# Fitting a nanobody to a DUF7683 protein

The target is a DUF7683 domain-containing protein from Flavobacterium.

Target sequence: MKPPIKIYNYVEEYHRHNDKLNREFDINEISIGVIKSFITPNLNDPELYSTYTIDQVAADKINKCLSKKISFDFDTYEYCFQRYGDYDE

Starting nanobody, numbered sequentially along the chain: QVQLQESGGGLVQAGGSLRLSCTTSGFSLSRNRLSWFRQAPGEEREFVGEIKLLFEHTRYADSVKGRFTISRDNAKNTFYLQMNSLKTEDTAVYYCARFELFYGTELDEDEEPWGQGTQVTVSS

Structure prediction before any mutation:
Amino acid sequence: MKPPIKIYNYVEEYHRHNDKLNREFDINEISIGVIKSFITPNLNDPELYSTYTIDQVAADKINKCLSKKISFDFDTYEYCFQRYGDYDE
Amino acid sequence: QVQLQESGGGLVQAGGSLRLSCTTSGFSLSRNRLSWFRQAPGEEREFVGEIKLLFEHTRYADSVKGRFTISRDNAKNTFYLQMNSLKTEDTAVYYCARFELFYGTELDEDEEPWGQGTQVTVSS
């Protein structure tokens, strides 16, 4: 597989009751190294390429690093950290 | 402009298998997730599963997990929904969608340019 020309880091917001995507938030102003201090990589996934659930503690830490804050609502939504590749073609 | 074409639906007996296709055209696939949804008459549209481009990670609704698989062809313009161990409850019109969200705005399914879908009918 060709490497992507850019990788984007997102917080994704999903409805708890039906698993549907509600909102996405670009958090690329936070380096992946800093994100790894908030979200522990799974075995064999050191770069956080899988989908990772964000709990309240990680959400608070992410917000402290963001210039534009995310209004988390854990009663209504589940949140995930997700990386995406941009491929030229 | 952005065109998604579902195909591959049909009539199949319970326990059988069927493979649906979603073909994209008219744009370059850069940063995407591709999702499958289904809708039975009188029901709300239901999430089935999705594939995300970076490392092709997938997730599925609990009702289809272990039975359905999303994959992509080598040309990267066709996505598949492989449906195995079909049940009568899987009868629906199946749709593919490629959501393009603006940062922090709520997704509105009614504003998405849904295709005509492809009918899957599972008989007992």
């Amino acid at each position: 597989m060709k490497p992507p020309i850019k990788i984007y880091n997102y917080v994704e917001e999903y409805h708890r009751h039906n698993d549907k995507l509600n909102r996405e938030f670009d958090i690329n102003e936070i380096s992946i190294g800093v994100i790894k201090s908030f979200i522990t990589p799974n075995l064999n996934d050191p770069e956080l390429y899988s989908t990772y659930t964000i709990d309240q503690v990680a959400a608070d830490k992410i917000n402290k690093c963001l210039s534009k804050k995310i209004s988390f609502d854990f009663d209504t939504y589940e949140y995930c950290f997700q990386r995406y590749g941009d491929y030229d073609e | 402009q952005v065109q998604l074409q579902e195909s591959g639906g049909g009539l199949v007996q319970a326990g059988g298998s069927l493979r649906l296709s979603c073909t994209t055209s008219g744009f370059s696939l850069s940063r995407n997730r591709l999702s499958w949804f289904r809708q039975a008459p009188g029901e709300e549209r239901e999430f089935v599963g999705e594939i995300k481009l970076l490392f092709e990670h997938t997730r599925y609704a609990d009702s289809v997990k272990g039975r359905f698989t999303i994959s992509r062809d080598n040309a990267k313009n066709t996505f598949y929904l492989q449906m195995n161990s079909l049940k009568t409850e899987d009868t629906a019109v199946y749709y593919c969608a490629r959501f393009e969200l603006f940062y922090g705005t709520e997704l509105d399914e009614d504003e998405e340019p849904w295709g005509q879908g492809t009918q899957v009918t599972v008989s007992s």

All structures and binding effects here are computed predictions, not measurements.

## CDR1 and its neighbors

Which is predicted to bind more strongly: the starting nanobody (our first incumbent) or its mutant with L29→H and E50→V? L29 in CDR1 makes no lasting contact with the target, while E50 in CDR2 hydrogen-bonds to target Y14.

Prediction: The incumbent, by a wide margin. The mutant cannot be placed reliably on the target. Valine cannot keep the hydrogen bond, and histidine may disturb the fold of CDR1, so either could be responsible.

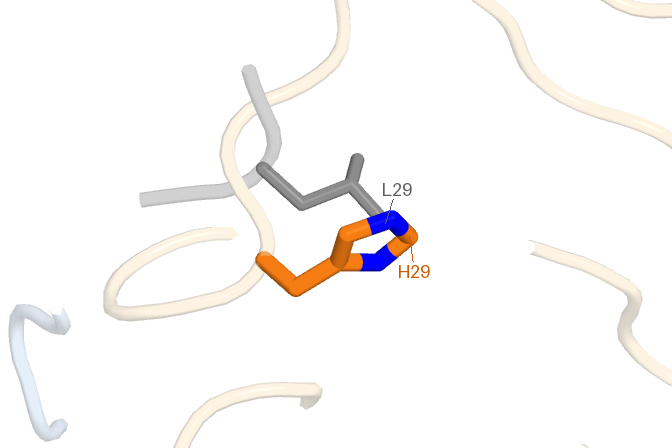
L29→H on the incumbent's pose, with the old side chain gray and the new one orange; target residues, blue in other close-ups, are too distant to appear. Only one of the repeated predictions is pictured each time, with dashes for its possible hydrogen bonds; the text counts only contacts that most of the models share.

True or false: R31→G, Y103→F and T105→E together are expected to favor binding? Binder R31 hydrogen-bonds to target Y10, lies against Y10 and Y84, and forms a salt bridge with E24. In CDR3, Y103 rests on target F25, D26 and K68, and T105 grazes target N22 and R23.

Prediction: False; they disfavor binding. No clear pose emerges. Stripping away the arginine is the biggest chemical change, though the other mutations may contribute.

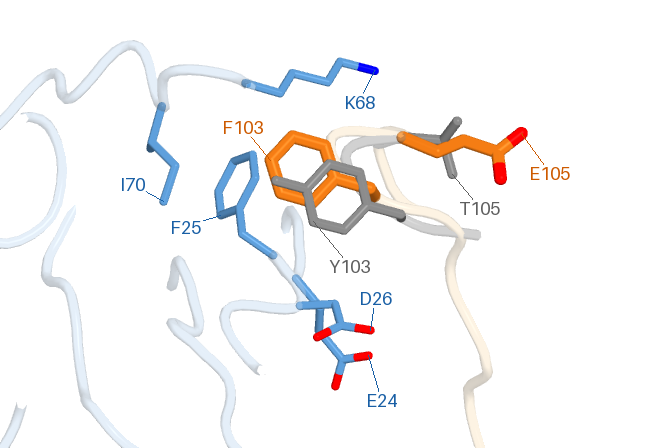
Y103→F and T105→E near target E24, F25, D26 and K68.

True or false: with S28→T, the nanobody is no longer predicted to bind as well as the incumbent? This CDR1 serine only brushes target E89.

Prediction: False; it binds about as well. Threonine makes no steady contact, suggesting that little depends on this peripheral spot. The incumbent keeps its serine.

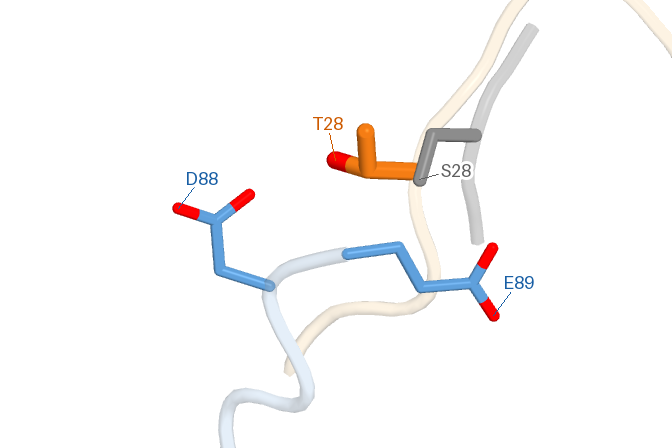
S28→T beside target D88 and E89.

## CDR3 along the target's strand

Which has the stronger predicted binding, the L107→T mutant or the incumbent? Binder L107 sits against target L21 and N22 and shares a backbone hydrogen bond with N22.

Prediction: The incumbent. The mutant's position is uncertain, but a smaller, polar threonine is probably a poorer partner for the target's greasy L21.

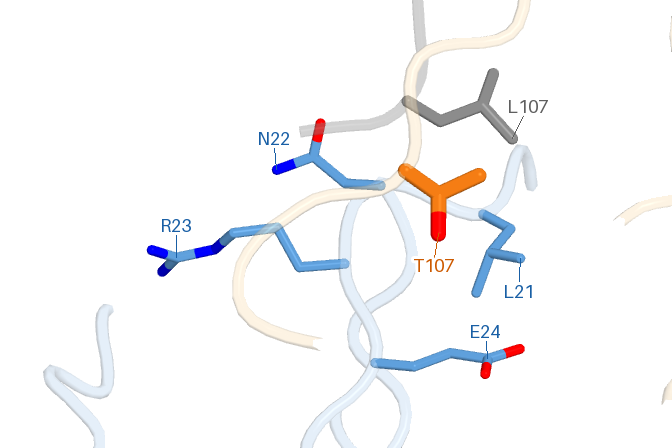
L107→T on the incumbent's pose, with target L21 through E24.

True or false: G104→Y is predicted to favor binding? The backbone of this CDR3 glycine hydrogen-bonds to the backbone of target E24.

Prediction: False; it disfavors binding. There is no dependable pose to inspect. Backbone pairing requires a close approach, which a bulky ring may obstruct, and the loop may also need a bend that glycine makes easily.

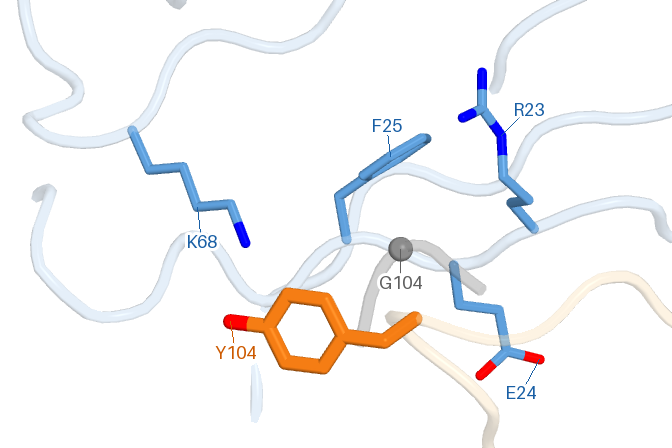
G104→Y near target R23, E24, F25 and K68.

True or false: with Y103→A, the nanobody no longer matches the incumbent in computed binding? The tyrosine leans on target F25, D26 and K68.

Prediction: True, it binds less well. Its new contacts are unresolved. Alanine offers only a methyl group in place of a broad aromatic surface, so lost packing is the likely cost.

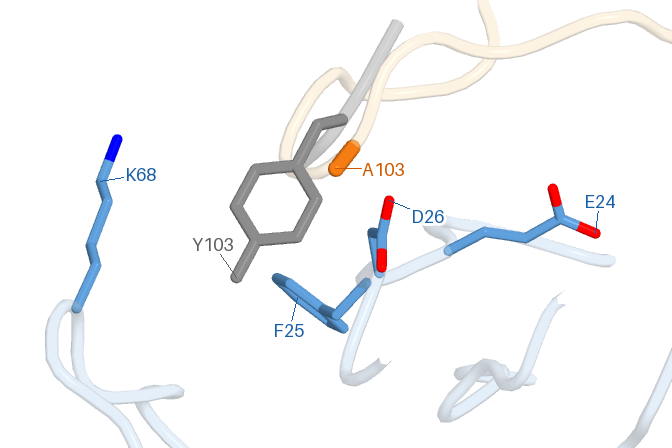
Y103→A with target E24, F25, D26 and K68.

## CDR2 beside target Y84

How does L54→S rank against the incumbent? This CDR2 leucine nestles among target Y49, R83, Y84 and G85.

Prediction: They look equivalent, so the leucine stays. Serine still touches target Y84 and G85 and adds a hydrogen bond to the G85 backbone. Meanwhile, binder F55 gains contact with target R83 and Y84. These gains plausibly offset the missing leucine.

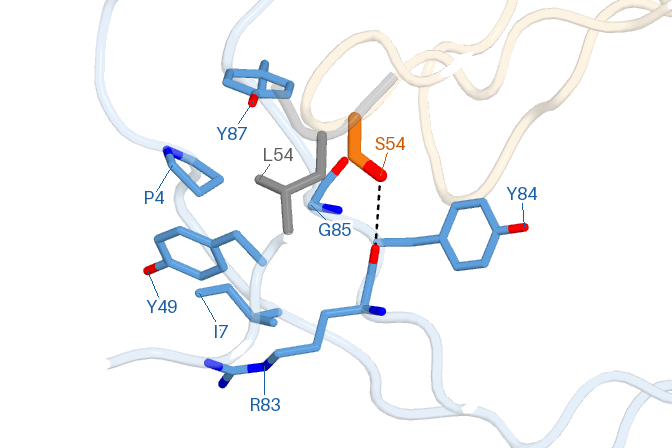
L54→S among target residues including Y49, R83, Y84 and G85.

## Around target E12 and E24

True or false: L101→Y with G104→E is expected to favor binding? In CDR3, L101 touches target L21, R23 and E24, and G104 pairs with the target backbone at E24.

Prediction: False; they strongly disfavor it. The mutant finds no convincing pose. Tyrosine may crowd the strand, while glutamate would bring both bulk and a like charge toward target E24.

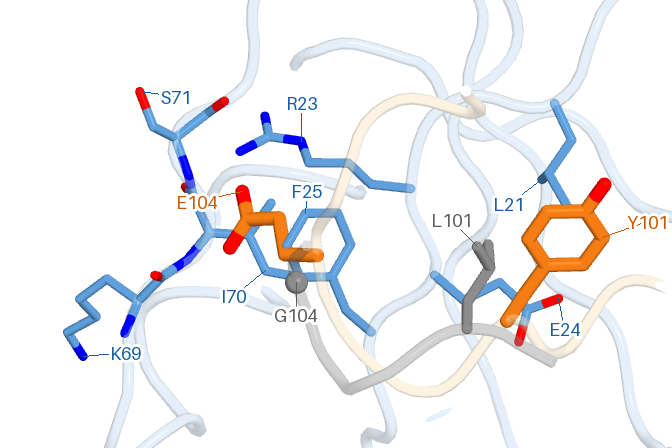
L101→Y and G104→E on the incumbent's pose, near target L21, R23, E24 and F25.

True or false: with R31→L, R33→M and G104→D, the nanobody is predicted to fall short of the incumbent? Binder R31 engages target Y10, Y84 and E24. Binder R33 forms salt bridges with target E12 and E24, hydrogen-bonds to Y84 and touches L21. Binder G104 makes the backbone bond to target E24.

Prediction: True, it binds far less well. No trustworthy pose results. Removing two positive charges and adding a negative one probably suits this acidic patch badly.

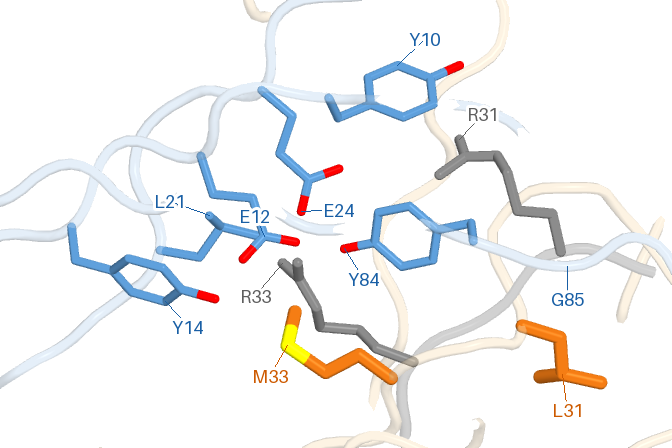
R31→L and R33→M near target Y10, E12, E24 and Y84.

Which is predicted to hold the target more tightly, the incumbent or a mutant with only R33→T? This is the CDR1 arginine that bridges target E12 and E24 and reaches Y84 and L21.

Prediction: The incumbent, by far. The mutant's placement is unclear, but here the loss traces to a single residue. Threonine is short and neutral, and presumably cannot replace a long, positive side chain between two glutamates.

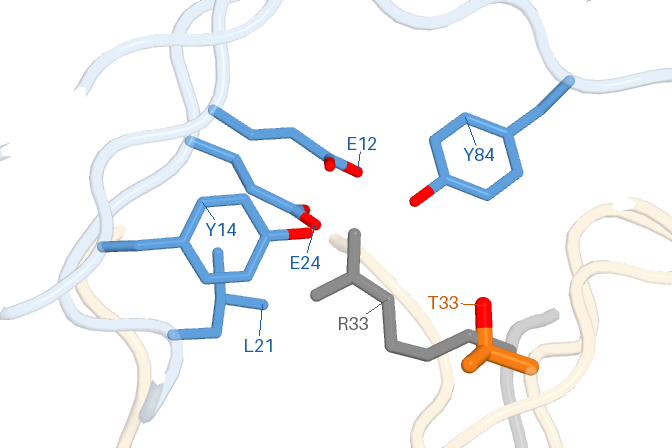
R33→T with target E12, Y14, L21, E24 and Y84.

## The loops between target Y49 and N22

True or false: L29→V, F55→R and Y103→L are predicted to favor binding? Binder L29 has no stable target partner, F55 in CDR2 lies against target Y49, and Y103 in CDR3 covers target F25, D26 and K68.

Prediction: False; they disfavor it heavily. The complex is too uncertain to show new contacts. Losing aromatic packing in two loops is a plausible cause, although an effect of valine within CDR1 cannot be excluded.

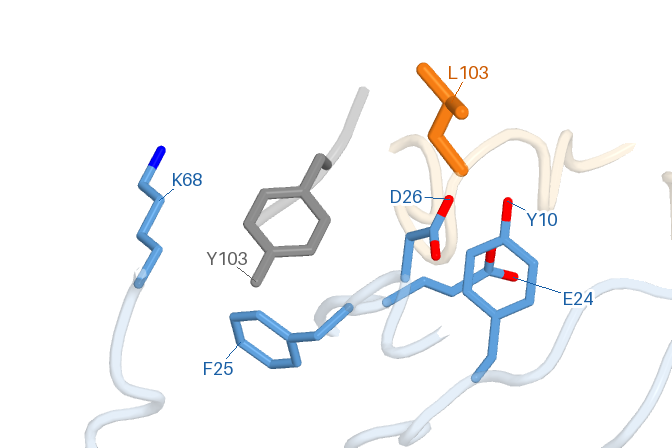
Y103→L on the incumbent's pose, near target Y10, F25, D26 and K68.

True or false: with H57→S, L101→P and L107→V, the nanobody is no longer expected to bind as well? In CDR2, H57 touches target Y49 and S50 and hydrogen-bonds to the Y49 backbone. In CDR3, L101 meets target L21, R23 and E24, and L107 meets target L21 and N22.

Prediction: False; it binds better and becomes the incumbent, carrying all three mutations forward. Binder S57 hydrogen-bonds to target S50, which binder F55 now touches too. P101 rests on target Y10 and E24, and V107 preserves the leucine's packing and backbone bond. Proline may stiffen CDR3 usefully, and valine stays nonpolar where the similarly shaped threonine did not, but no single mutation can claim the gain.

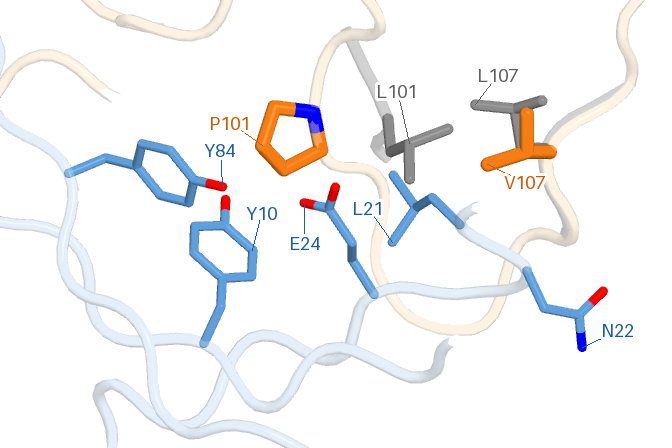
L101→P and L107→V with target Y10, L21, N22 and E24.

Which is predicted to bind more strongly, the new incumbent or its mutant with N32→S, Y103→W and G104→Y? N32 in CDR1 hydrogen-bonds to the backbone of target G85. Y103 still lies on target F25, D26 and K68, and G104 still pairs with target E24.

Prediction: The incumbent, by a long way. The mutant has no well-defined pose. G104→Y was unfavorable alone, making it a suspect, and a larger ring next door could add to the crowding.

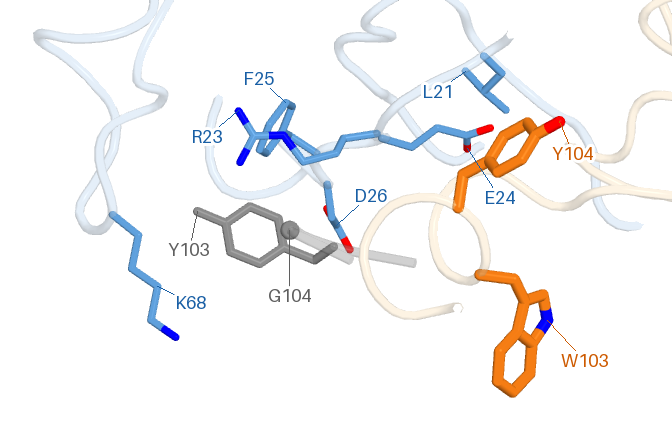
Y103→W and G104→Y on the incumbent's pose, near target R23 through D26 and K68.

True or false: S30→R, P101→F and G104→M are expected to favor binding? S30 in CDR1 touches target D86, P101 sits on target Y10 and E24, and G104 bonds to the target's E24 backbone.

Prediction: False; binding is much weaker. Arginine near an aspartate sounds attractive, but no reliable pose supports a salt bridge. The enlarged CDR3 residues may keep that loop from lying along the target's strand.

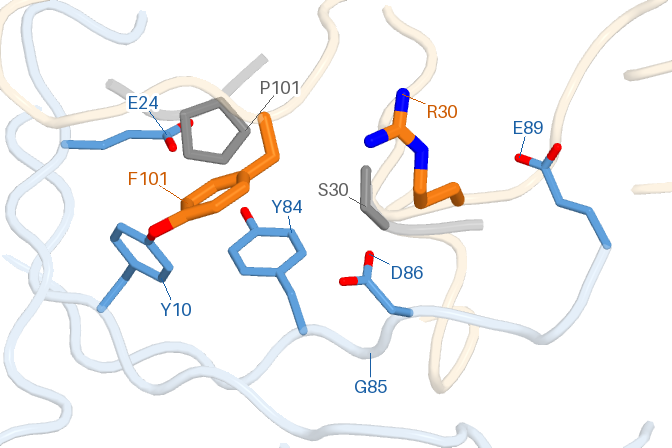
S30→R and P101→F near target Y10, E24, Y84 and D86.

## CDR2 against the target's Y49 loop

True or false: with F55→G, the nanobody is no longer predicted to bind as well as the incumbent? The phenylalanine ring presses against target Y49 and S50.

Prediction: False; it binds far better, and this mutant takes over as incumbent. G55 makes a backbone-to-backbone hydrogen bond with target Y49. Binder L54 gains contact with target P4, and binder S57 now bonds to the backbone of target T51. Trading the ring for a flexible glycine seems to let the whole loop settle into a better fit.

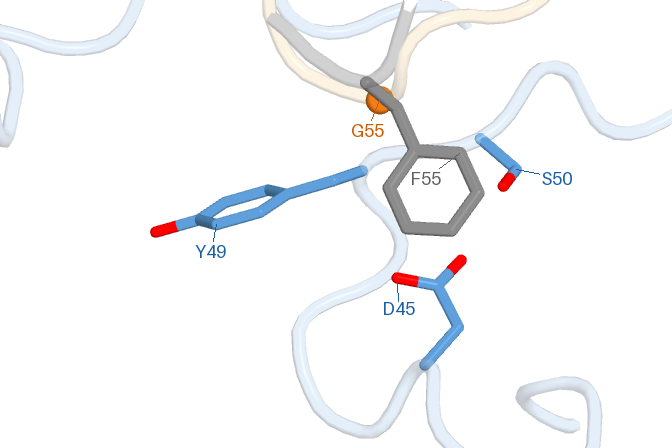
F55→G beside target D45, Y49 and S50.

How does L54→D with S57→Y rank against this incumbent? Binder L54 contacts target P4, Y49, R83 and Y84, while S57 holds the backbone of target T51.

Prediction: The incumbent has much stronger computed binding. Where the mutant sits is uncertain. Serine was tolerated at position 54 in the starting design, so polarity alone is a weak explanation. Burying a charge there, or forcing a ring into position 57, seems more likely.

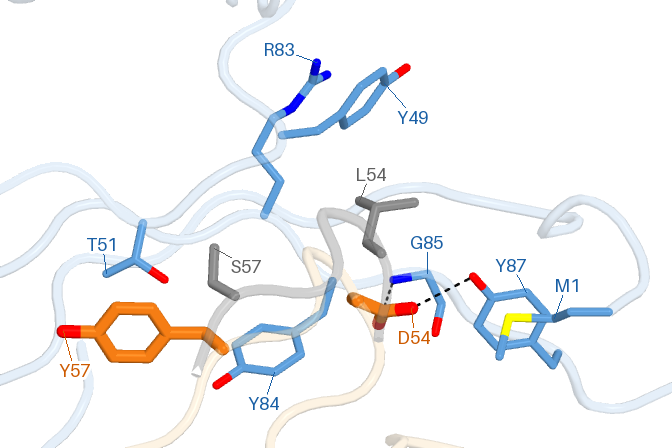
L54→D and S57→Y near target Y49, T51, R83 and Y84.

## Backbone contacts at target G85, E24 and Y49

True or false: N32→G, G55→D and T105→V are predicted to favor binding? Binder N32 and G55 hydrogen-bond to the target backbone at G85 and Y49, respectively, and T105 skims target N22 and R23.

Prediction: False; they sharply disfavor it. No settled pose appears. Glycine cannot make asparagine's side-chain bond, and aspartate may spoil the close fit of CDR2, but the effects cannot be separated.

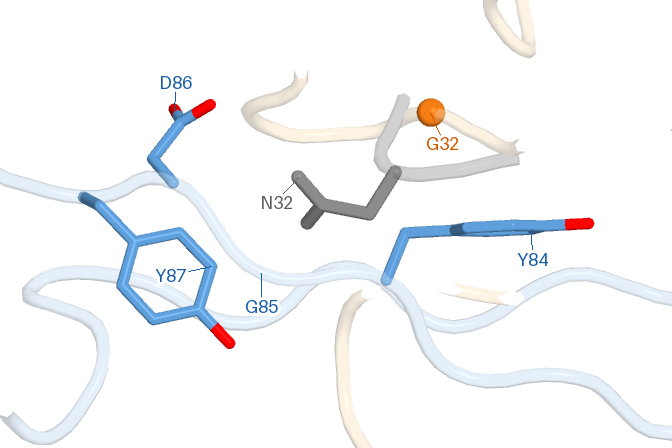
N32→G with target Y84 through Y87.

True or false: with S30→N and F102→T, the nanobody is no longer expected to keep up with the incumbent? S30 in CDR1 just grazes target G85, and F102 in CDR3 has no consistent target contact.

Prediction: False; it binds better, and both mutations join the incumbent. N30 only brushes target G85 and D86. T102 hydrogen-bonds through its backbone to target E24, and through its side chain to the E24 backbone. That makes threonine the likelier contributor, though neither mutation is tested alone.

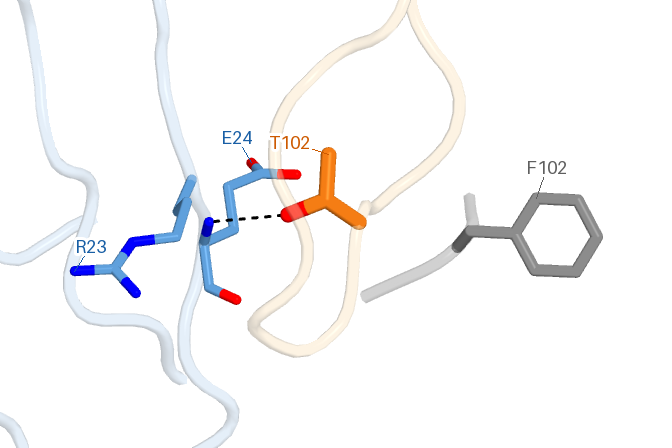
F102→T beside target R23 and E24.

Which has the stronger predicted binding, the incumbent or its mutant with G55→R and P101→A? G55 pairs with the backbone of target Y49, while P101 now lightly touches target Y10 and E24.

Prediction: The incumbent. R55 forms a salt bridge with target D45 and leans on Y49, but the backbone bond is gone. A101 rests on target Y10, and binder Y103 shifts from target Y10 to F25. Binder T102 loses its bond to the target's E24 backbone, and framework K76 leaves target M1. The new salt bridge apparently does not repay these losses.

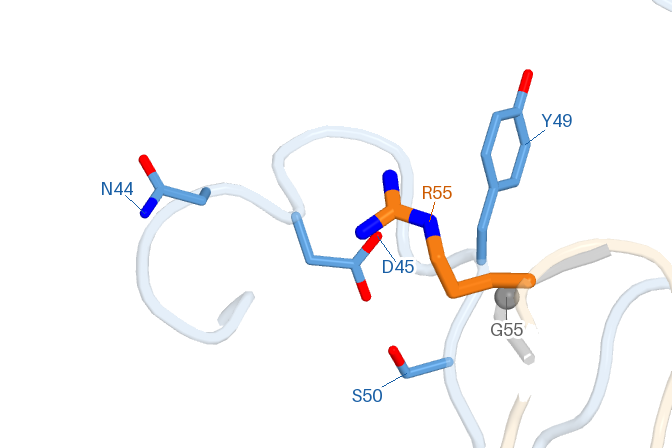
G55→R with target N44, D45, Y49 and S50.

## The whole interface

The best design carries S30→N, F55→G, H57→S, L101→P, F102→T and L107→V. It is predicted to bind far better than the starting nanobody, with a confidently modelled interface.

Final sequence: QVQLQESGGGLVQAGGSLRLSCTTSGFSLNRNRLSWFRQAPGEEREFVGEIKLLGESTRYADSVKGRFTISRDNAKNTFYLQMNSLKTEDTAVYYCARFEPTYGTEVDEDEEPWGQGTQVTVSS

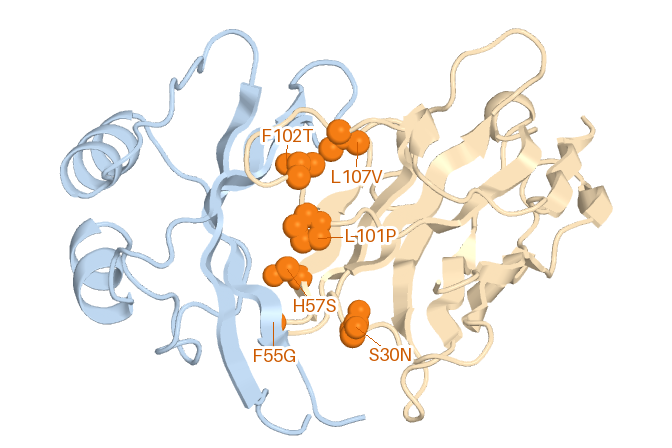
The final complex, with the target pale blue, the binder pale orange and side chains that differ from the start as orange spheres.

What does this target want? The predictions favor long, positive side chains at its acidic patch: binder R33 bridges target E12 and E24, and binder K52 also pairs with E12. Nearby, binder F37, R45, F47, R59 and E109 hold target D19 and K20, although no mutant tests them or K52.

They also favor loops that can reach the target's backbone. In CDR2, that means glycine at 55 against target Y49, accompanied by a small, polar serine at 57. Position 54 takes leucine, or serine in the starting design. In CDR3, it means T102, Y103 and G104 bonding to target E24, preceded by proline at 101. A tyrosine ring at 103 supplies packing, finally against target Y10, and a nonpolar leucine or valine at 107 suits target L21.

The clearest predicted penalties come from swapping R33 for a short, neutral residue, putting bulk at 104, trimming 103 to alanine and making 107 polar. Charged residues at 54 or 55 also look best avoided, though that evidence comes only from combined mutations.